Researcher: How does an antibody grip a surface that mixes acidic and basic side chains with a few greasy ones? The site lies on the EIIA component of a beta-glucoside-specific phosphotransferase system from Lactiplantibacillus, and the binder is an Fv, numbered sequentially along each chain.

Target: MTLANNTETQDIAMTLIAYSGEGRTLAFNALDAMHRDAFSESKMLLKKSSEALGKAHDVQTQLLVAEANGQQVSIDILLIHAQDHFMTSLLANELIAEMLKMSQKFERMVDL

Starting binder: VH: EVQLQESGPSLVKPSQTLSLTCSVTGDKVENISWSWIRKFPGNKLEYMGYIKRRGTKSYHPSLKSRISITRDTSKNQHYLQLSSVTTEDTATYYCANKAGEYWGEGTLVTVSA VL: DIVLTQSPATLSVTPGDSVSLSCRASQSIEDELHWYQQKSHESPRLLIKYATESVSGIPSRFSGSGSGTDFTLSINSVETEDFGMYFCQQSYLDEHTFGGGTKLEIK

In silico complex, binder last:
């Protein structure tokens, strides 16, 4: 794969945004399921979120491999924006997964 | 002390709806999450489902199409309805709180023509 | 669906013996495993909650251990009043199922 081409980096950036957006949407759907007491559904949605973010991670890895192979990777605002989407979506997934754990503990304390 | 008492028919014909009542004393029905459990001949227990304090319900997948658990705050009761019964639904039925600390005495329901 | 497998199906013991009853889950349920006793003509009685937590009013000879997929109910020095059925029940992610039961009988 040649990453000195702006069109190829733009394609990678758009793909990264798409998978990150999918992961973030699924994570917030899992949070909504928690508010409805649907804990099994919430866990399943978080798993799907993690799978989407795994695909985003694979796309980002292509850039790291190209750089390790000596290719110059063109950095533009779209790629920076894509990286922000990925990192914030990954954080959302991780925080919402911790919220599920906290919700289960709280339910144990209050539900007879 | 919270106390639970099941009531309802002891004999139900196939294809009919089994309707049971659990009467609650010692607390308000809306303050506790409630479950129905049944014991089959042969000493096998089945967790049929529950209703949470906030009204959220969950049912055993094999019963989902024919079970309903509800409550009535004015009568301080909660209910089980099981439609389209067969002889395989013959069991002793228990109401309990979701945490399993309070149980009714159980009521035997026989499904027979 | 989470399946709980209890073993043995029947356990014959002499009063005074110490015994262990097994419950295995088909996937991890963390600590969401509870133990019940049911004697003939009685309602189930909660013995242990969340794998290891004692329940008020239950004799100290009953204890629970395990996490994840493998759980054990231990009865130290079985008494004649202890015979009957023992069930494990899981509540992982608010989905509740019972195991098949172990019958404890006096040899």
């Amino acid at each position: 794969m040649t990453l000195a081409n702006n069109t190829e980096t733009q394609d990678i950036a758009m793909t990264l945004i798409a998978y990150s957006g999918e992961g973030r949407t699924l994570a917030f759907n899992a949070l909504d399921a928690m508010h409805r007491d649907a804990f099994s559904e919430s866990k399943m949605l978080l798993k799907k979120s993690s799978e989407a973010l795994g695909k985003a991670h694979d796309v980002q890895t292509q850039l790291l491999v190209a750089e390790a192979n000596g290719q110059q990777v063109s950095i533009d605002i779209l790629l920076i924006h894509a990286q922000d989407h990925f990192m914030t979506s990954l954080l959302a997934n991780e925080l919402i997964a911790e919220m599920l754990k906290m919700s289960q503990k709280f339910e144990r304390m209050v539900d007879l | 002390e919270v106390q639970l008492q099941e009531s309802g028919p002891s004999l139900v014909k196939p294809s009919q709806t089994l309707s049971l009542t659990c009467s609650v004393t010692g607390d308000k029905v809306e303050n506790i999450s409630w479950s129905w459990i049944r014991k089959f001949p042969g000493n096998k227990l089945e967790y049929m489902g529950y209703i949470k304090r906030r009204g959220t319900k969950s049912y055993h997948p094999s019963l989902k199409s024919r079970i309903s658990i509800t409550r009535d705050t004015s009568k301080n009761q909660h209910y089980l309805q099981l439609s389209s019964v067969t002889t395989e639904d013959t069991a002793t039925y228990y109401c309990a709180n979701k945490a399993g600390e309070y149980w009714g005495e159980g009521t035997l329901v026989t499904v027979s023509a | 669906d989470i399946v709980l497998t209890q073993s043995p199906a029947t356990l014959s013991v002499t009063p005074g013996d110490s015994v262990s009853l097994s419950c295995r889950a088909s996937q991890s349920i963390e600590d969401e495993l509870h133990w019940y006793q049911q004697k003939s003509h009685e309602s189930p009685r909660l013995l242990i909650k969340y794998a290891t937590e004692s329940v008020s009013g239950i004799p100290s000879r009953f204890s629970g251990s395990g996490s994840g997929t493998d759980f054990t109910l231990s009865i130290n020095s079985v008494e004649t009043e202890d015979f009957g059925m023992y069930f494990c029940q899981q509540s992982y992610l608010d989905e509740h199922t019972f195991g098949g039961g172990t019958k404890l009988e006096i040899k």

Modeller: The site spans helical residues such as Phe39, Lys43, Glu107 and Arg108 and loop residues such as Asp37, Asp111 and Leu112. Every structure and binding verdict here is computed, not measured. Each mutant is compared with the template, the best design so far.

Researcher: Imagine the starting design with heavy-chain K52Q and light-chain Y92K. How does its affinity compare?

Modeller: Predicted affinity is roughly unchanged, so the template stays. Heavy-chain Lys52 has a salt bridge with target Glu107, whereas glutamine hydrogen-bonds to the Asp37 backbone. The pose shifts and heavy-chain Arg53 takes over Glu107, perhaps compensating. Light-chain Tyr92 only grazes target Lys43, and its replacement makes no lasting contact.

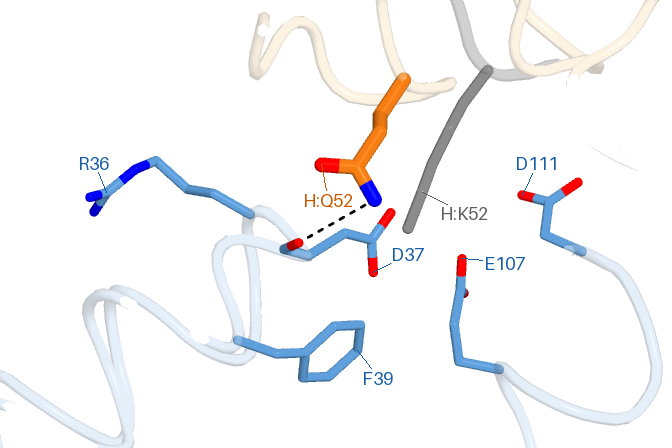
Heavy-chain K52Q near target Asp37 and Glu107, with the old side chain gray, the new one orange and target residues blue. Each close-up shows one of several predicted models, with close polar atoms joined by dashes; the text goes by what most predictions agree on, which may be fewer bonds.

Researcher: Would light-chain D31W bind more weakly or more strongly?

Modeller: More weakly, by prediction. The aspartate pairs with target Arg108, while tryptophan finds no stable partner, apparently giving up a salt bridge for nothing.

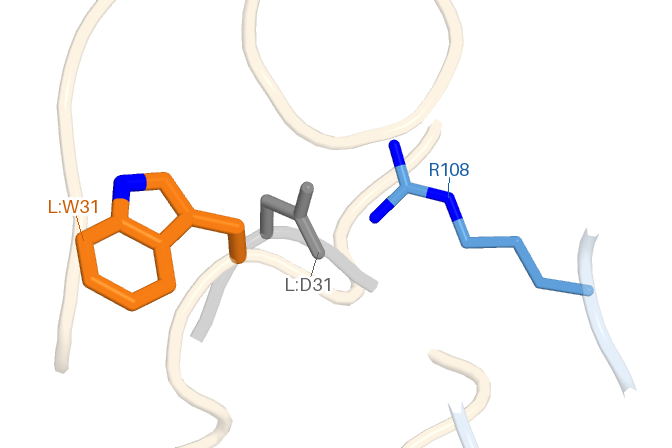
Light-chain D31W near target Arg108.

Researcher: Is heavy-chain S33Y something I'd regret ordering?

Modeller: Probably, as modelled binding gets worse. The serine hydrogen-bonds to target Asp111, and its backbone to that of Leu112. Tyrosine trades both for a hydrogen bond to Glu107, and heavy-chain Ala99 also leaves Leu112. Loosening the hold on the target's tail may be the cost.

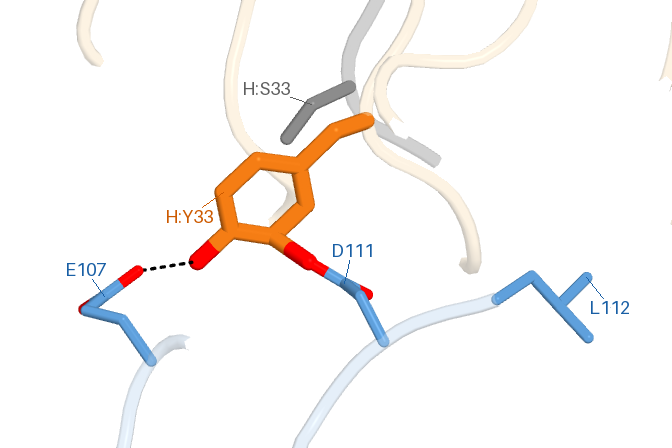
Heavy-chain S33Y near target Glu107, Asp111 and Leu112.

Researcher: Will heavy-chain T56L with light-chain D94N engage the target more strongly?

Modeller: No, less strongly in the prediction. Leucine still rests against target Asp37 but cannot supply threonine's hydrogen bond. Asparagine removes a negative charge near target Glu107 and Asp111, yet largely loses the aspartate's packing on Phe39. Either loss could be responsible.

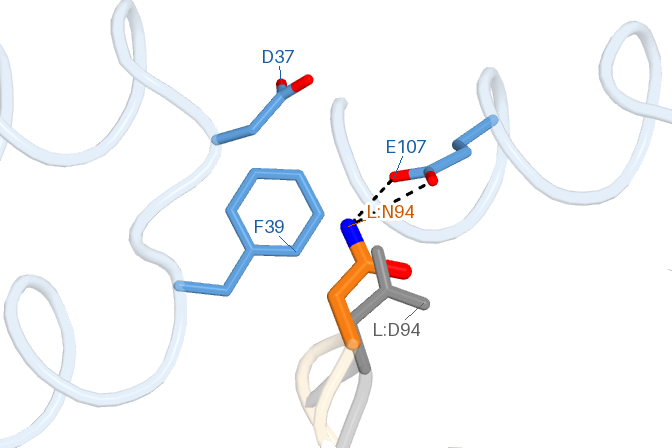
Light-chain D94N near target Asp37, Phe39 and Glu107.

Researcher: Claim: heavy-chain I32F with S33F makes a better binder. Agree or disagree?

Modeller: Agree, it is predicted to bind better, and this pair enters the template. Phe32 packs against target Leu112, as isoleucine does. Phe33 gives up serine's hydrogen bond to Asp111 but lies against Val110 and Asp111 and, unlike tyrosine, keeps the backbone bond to Leu112. Covering the tail without losing that bond plausibly helps, though the two substitutions can't be credited separately.

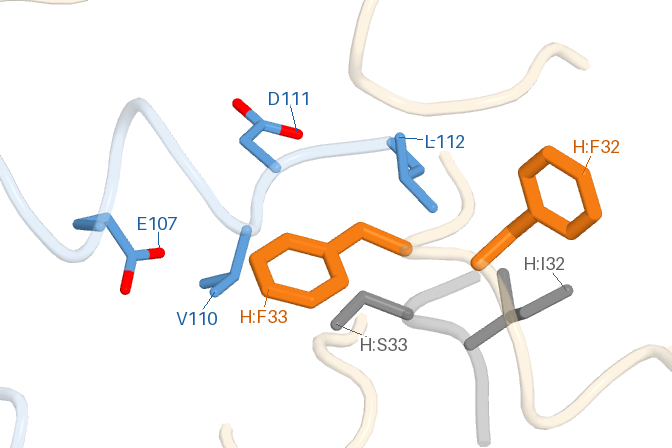
Heavy-chain S33F and I32F near target Val110, Asp111 and Leu112.

Researcher: Now imagine that template with heavy-chain N97G and light-chain E95H. What happens to affinity?

Modeller: Predicted affinity falls sharply. Glycine lacks the side chain that asparagine rests on target Leu112, and histidine only brushes Ser40, to which glutamate hydrogen-bonds. Heavy-chain Phe33 loses its backbone bond to Leu112, and heavy-chain Lys98 its salt bridge with Asp111, so the damage seems to spread along the tail.

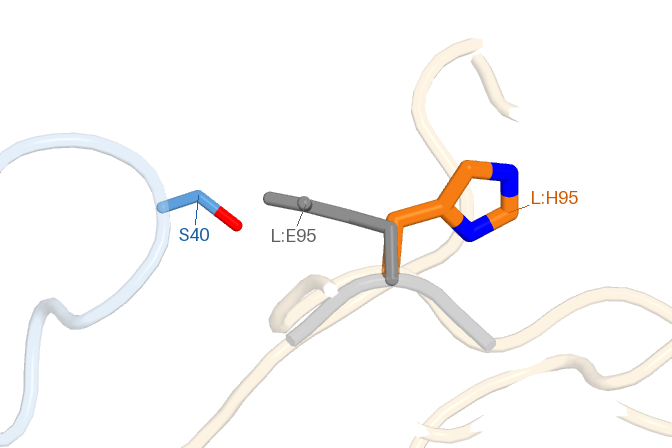
Light-chain E95H near target Ser40.

Researcher: Would light-chain E32Y bind more weakly or more strongly?

Modeller: More strongly, the prediction says, so it joins the template. Glutamate's salt bridge with target Arg108 gives way to a ring packed against Gln104 and Arg108, and light-chain Glu53 now pairs with that arginine. Aromatic rings suit arginine's flat guanidinium group, so the binder probably gains packing while keeping charge partners.

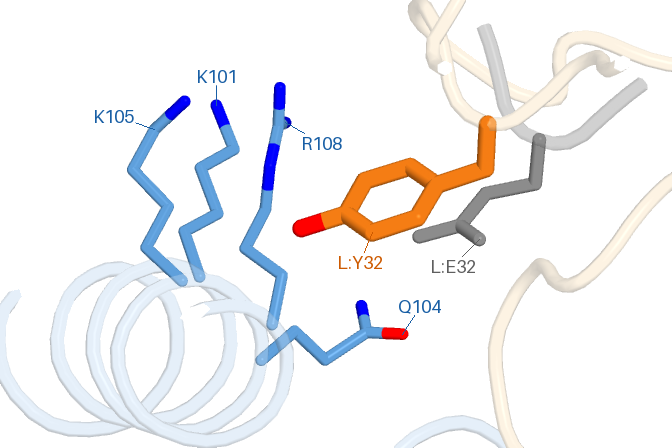
Light-chain E32Y near target Gln104 and Arg108.

Researcher: Would I regret ordering heavy-chain K52I with light-chain Y32L?

Modeller: Probably, since computed binding gets much worse. Isoleucine abandons lysine's salt bridge with target Glu107 and merely leans on Asp37. Leucine hardly reaches Gln104 and Arg108, which tyrosine covers. The Phe33 backbone bond to target Leu112 also goes, leaving several possible causes.

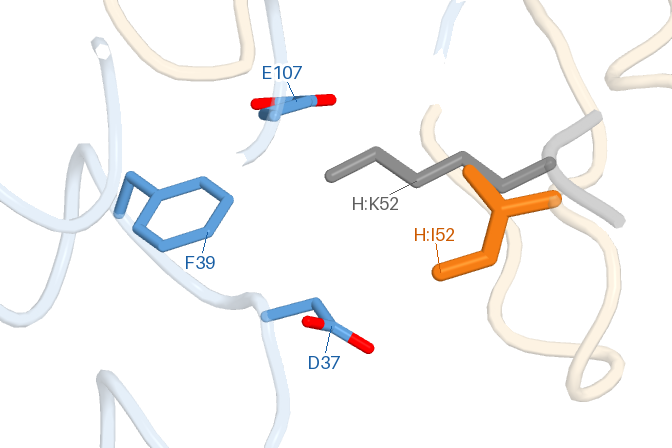
Heavy-chain K52I near target Asp37, Phe39 and Glu107.

Researcher: Will light-chain D31L with Y32W strengthen engagement?

Modeller: No, it is expected to weaken it. Leucine packs on target Arg108 but forfeits aspartate's salt bridge. Tryptophan keeps tyrosine's partners and adds Glu107, while heavy-chain Phe33 loses its packing on Glu107, Val110 and Asp111. The missing charge fits the D31W result, but the larger ring may contribute.

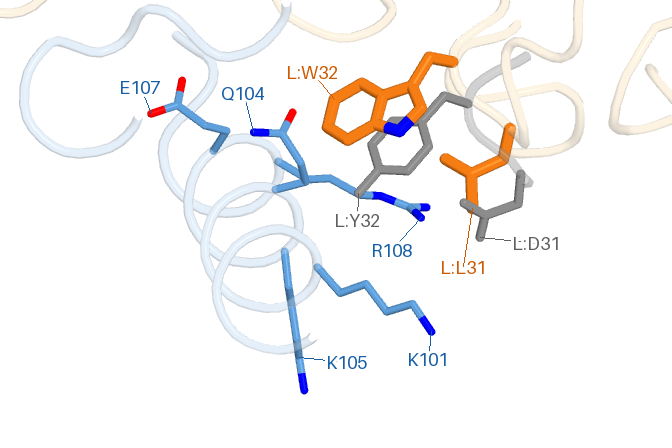
Light-chain Y32W and D31L near target Gln104, Glu107 and Arg108.

Researcher: Claim: light-chain D94E improves on the template. Do you agree?

Modeller: I disagree; predicted binding is far worse. In this template, the aspartate packs on target Phe39 and Ser40 and hydrogen-bonds to their backbone. Glutamate keeps those contacts, except a bond from its own backbone to Ser40, and some heavy-chain contacts lapse, including Arg54 to target His35. The extra methylene may displace the binder, but the contacts don't fully explain so large a drop.

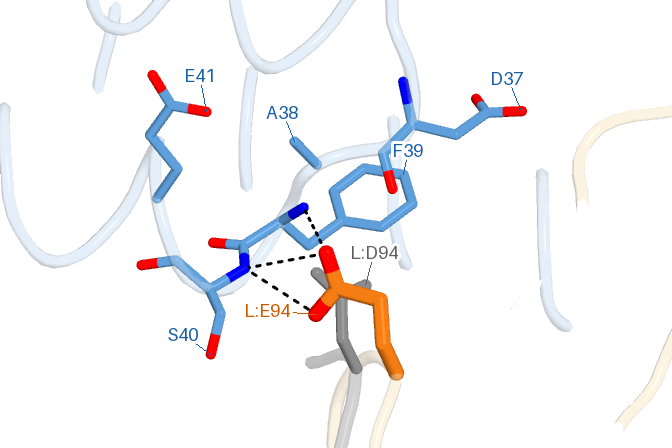
Light-chain D94E near target Phe39 and Ser40.

Researcher: Imagine changing only heavy-chain E101D. How does affinity compare?

Modeller: It is computed to be comparable, and the template stays. Neither acid makes a sustained contact with the target, so shortening this side chain presumably matters little.

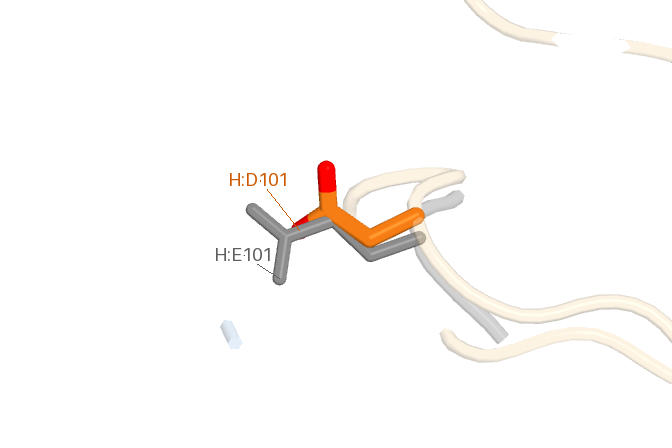
Heavy-chain E101D, with no target residue close enough to draw.

Researcher: Would heavy-chain A99S with light-chain Y92R be weaker or stronger?

Modeller: Much weaker, according to the prediction. Alanine packs on target Leu112, whereas the more polar serine scarcely meets it. Tyrosine here hydrogen-bonds to target Lys43, and arginine instead puts a positive charge beside that lysine. Lost packing and repulsion are both plausible causes.

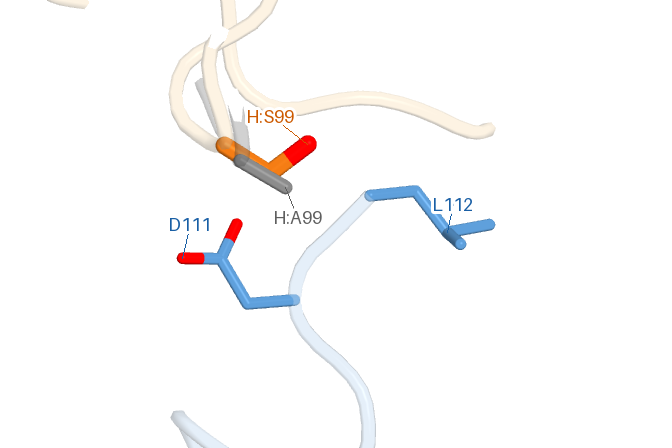
Heavy-chain A99S near target Asp111 and Leu112.

Researcher: Are light-chain L93N and D94S a pair I'd regret ordering?

Modeller: Probably, as predicted binding is far worse. In the template, the leucine lies across target Phe39, Ser40 and Lys43, beside the aspartate's hydrogen bonds. Smaller polar residues might fail to hold that patch, but the mutant can't be placed reliably, so its contacts are unknown.

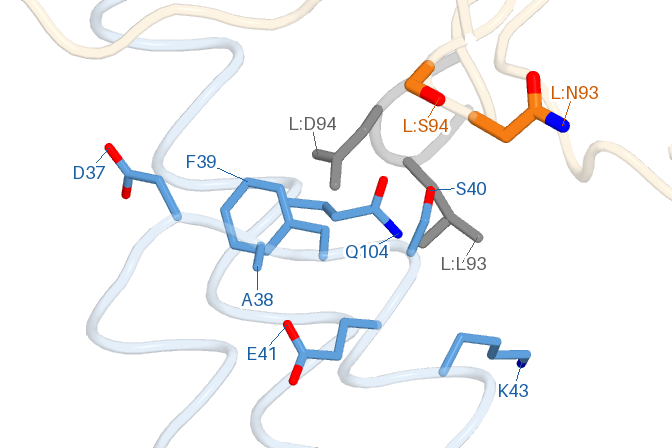
Light-chain D94S and L93N laid onto the template's pose, near target Phe39, Ser40 and Lys43.

Researcher: Will heavy-chain F32W with K52H engage the target more strongly?

Modeller: No, about as strongly in the model, so neither is kept. Tryptophan packs on target Leu112 as phenylalanine does. Histidine replaces the salt bridge to Glu107 with a hydrogen bond and also touches Asp37. The backbone bond to Leu112 passes from heavy-chain Phe33 to Lys98, so the exchanges seem to balance.

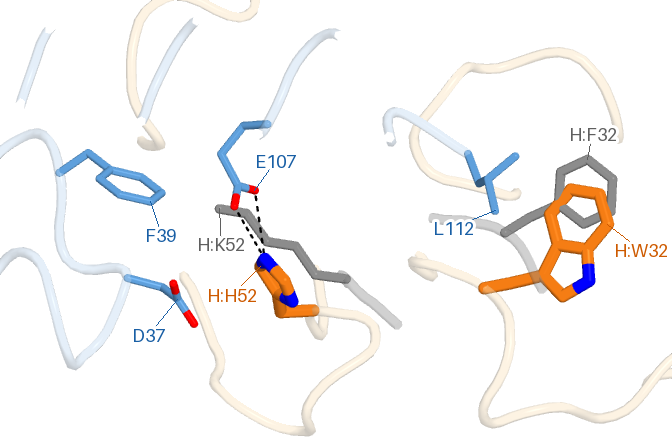
Heavy-chain K52H and F32W near target Asp37, Glu107 and Leu112.

Researcher: Claim: heavy-chain K52D with R54N binds better. Agree or disagree?

Modeller: Disagree; it is predicted to bind much worse. Asp52 loses lysine's salt bridge with target Glu107 and sits near the like-charged Asp37. Asn54 loses arginine's salt bridge with Asp37 and its bond to the His35 backbone. Stripping positive charge from a loop that faces acids is the likely problem.

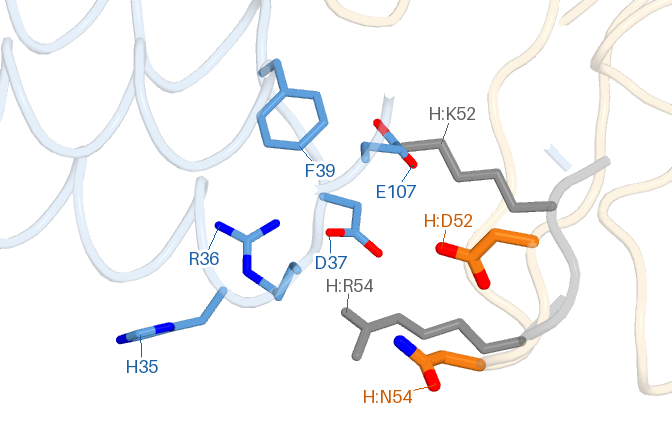
Heavy-chain K52D and R54N near target His35, Asp37 and Glu107.

Researcher: Imagine the template with light-chain L93R alone. What becomes of affinity?

Modeller: Predicted affinity is far lower. Leucine packs on target Phe39, Ser40 and Lys43, and its backbone bonds to Gln104. A long cation may fit poorly beside Lys43, though no trustworthy pose emerges to show it.

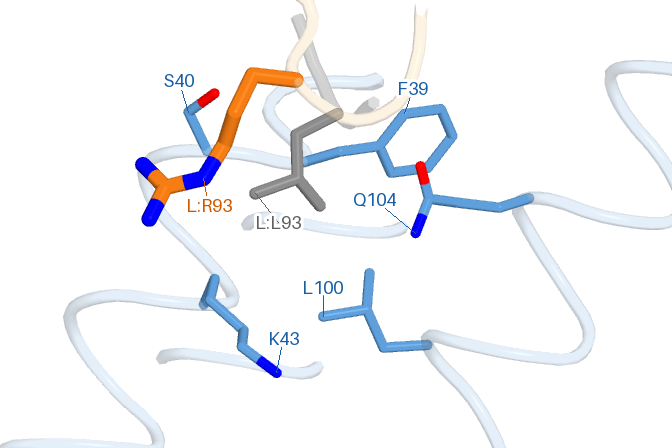
Light-chain L93R laid onto the template's pose, near target Phe39, Lys43 and Gln104.

Researcher: Which design comes out best?

Modeller: The one carrying heavy-chain I32F and S33F and light-chain E32Y. It is predicted to bind far better than the start, with moderate confidence in the modelled interface.

Final binder: VH: EVQLQESGPSLVKPSQTLSLTCSVTGDKVENFFWSWIRKFPGNKLEYMGYIKRRGTKSYHPSLKSRISITRDTSKNQHYLQLSSVTTEDTATYYCANKAGEYWGEGTLVTVSA VL: DIVLTQSPATLSVTPGDSVSLSCRASQSIEDYLHWYQQKSHESPRLLIKYATESVSGIPSRFSGSGSGTDFTLSINSVETEDFGMYFCQQSYLDEHTFGGGTKLEIK

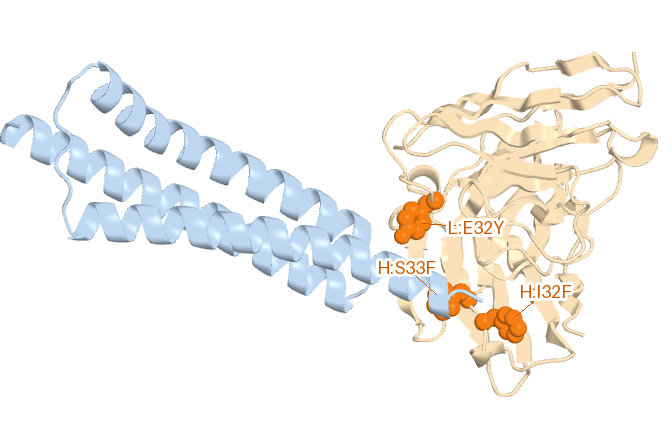
The whole final complex, with the target pale blue, the binder pale orange and side chains that differ from the start as orange spheres.

Researcher: What does this target want from a binder?

Modeller: The predictions favor enclosing its tail, Val110 to Leu112, with heavy-chain Phe32, Phe33, Asn97 and Ala99, plus a backbone bond to Leu112 and heavy-chain Lys98 against Asp111. Target Asp37 and Glu107 suit positive or hydrogen-bonding partners at heavy-chain 52, 54 and 56; glutamine and histidine at 52 appear tolerable in the pairs tried. Target Arg108 suits tyrosine at light-chain 32, with acids at light-chain 31 and 53. The Phe39, Ser40 and Lys43 patch favors light-chain Leu93 and the short acid Asp94.

The predictions argue against tyrosine at heavy-chain 33, removing the acid at light-chain 31, lengthening light-chain Asp94 and putting arginine at light-chain 93. On evidence from paired substitutions only, they also discourage an acid or a purely greasy side chain at heavy-chain 52, and a smaller or more polar one at heavy-chain 97 or 99.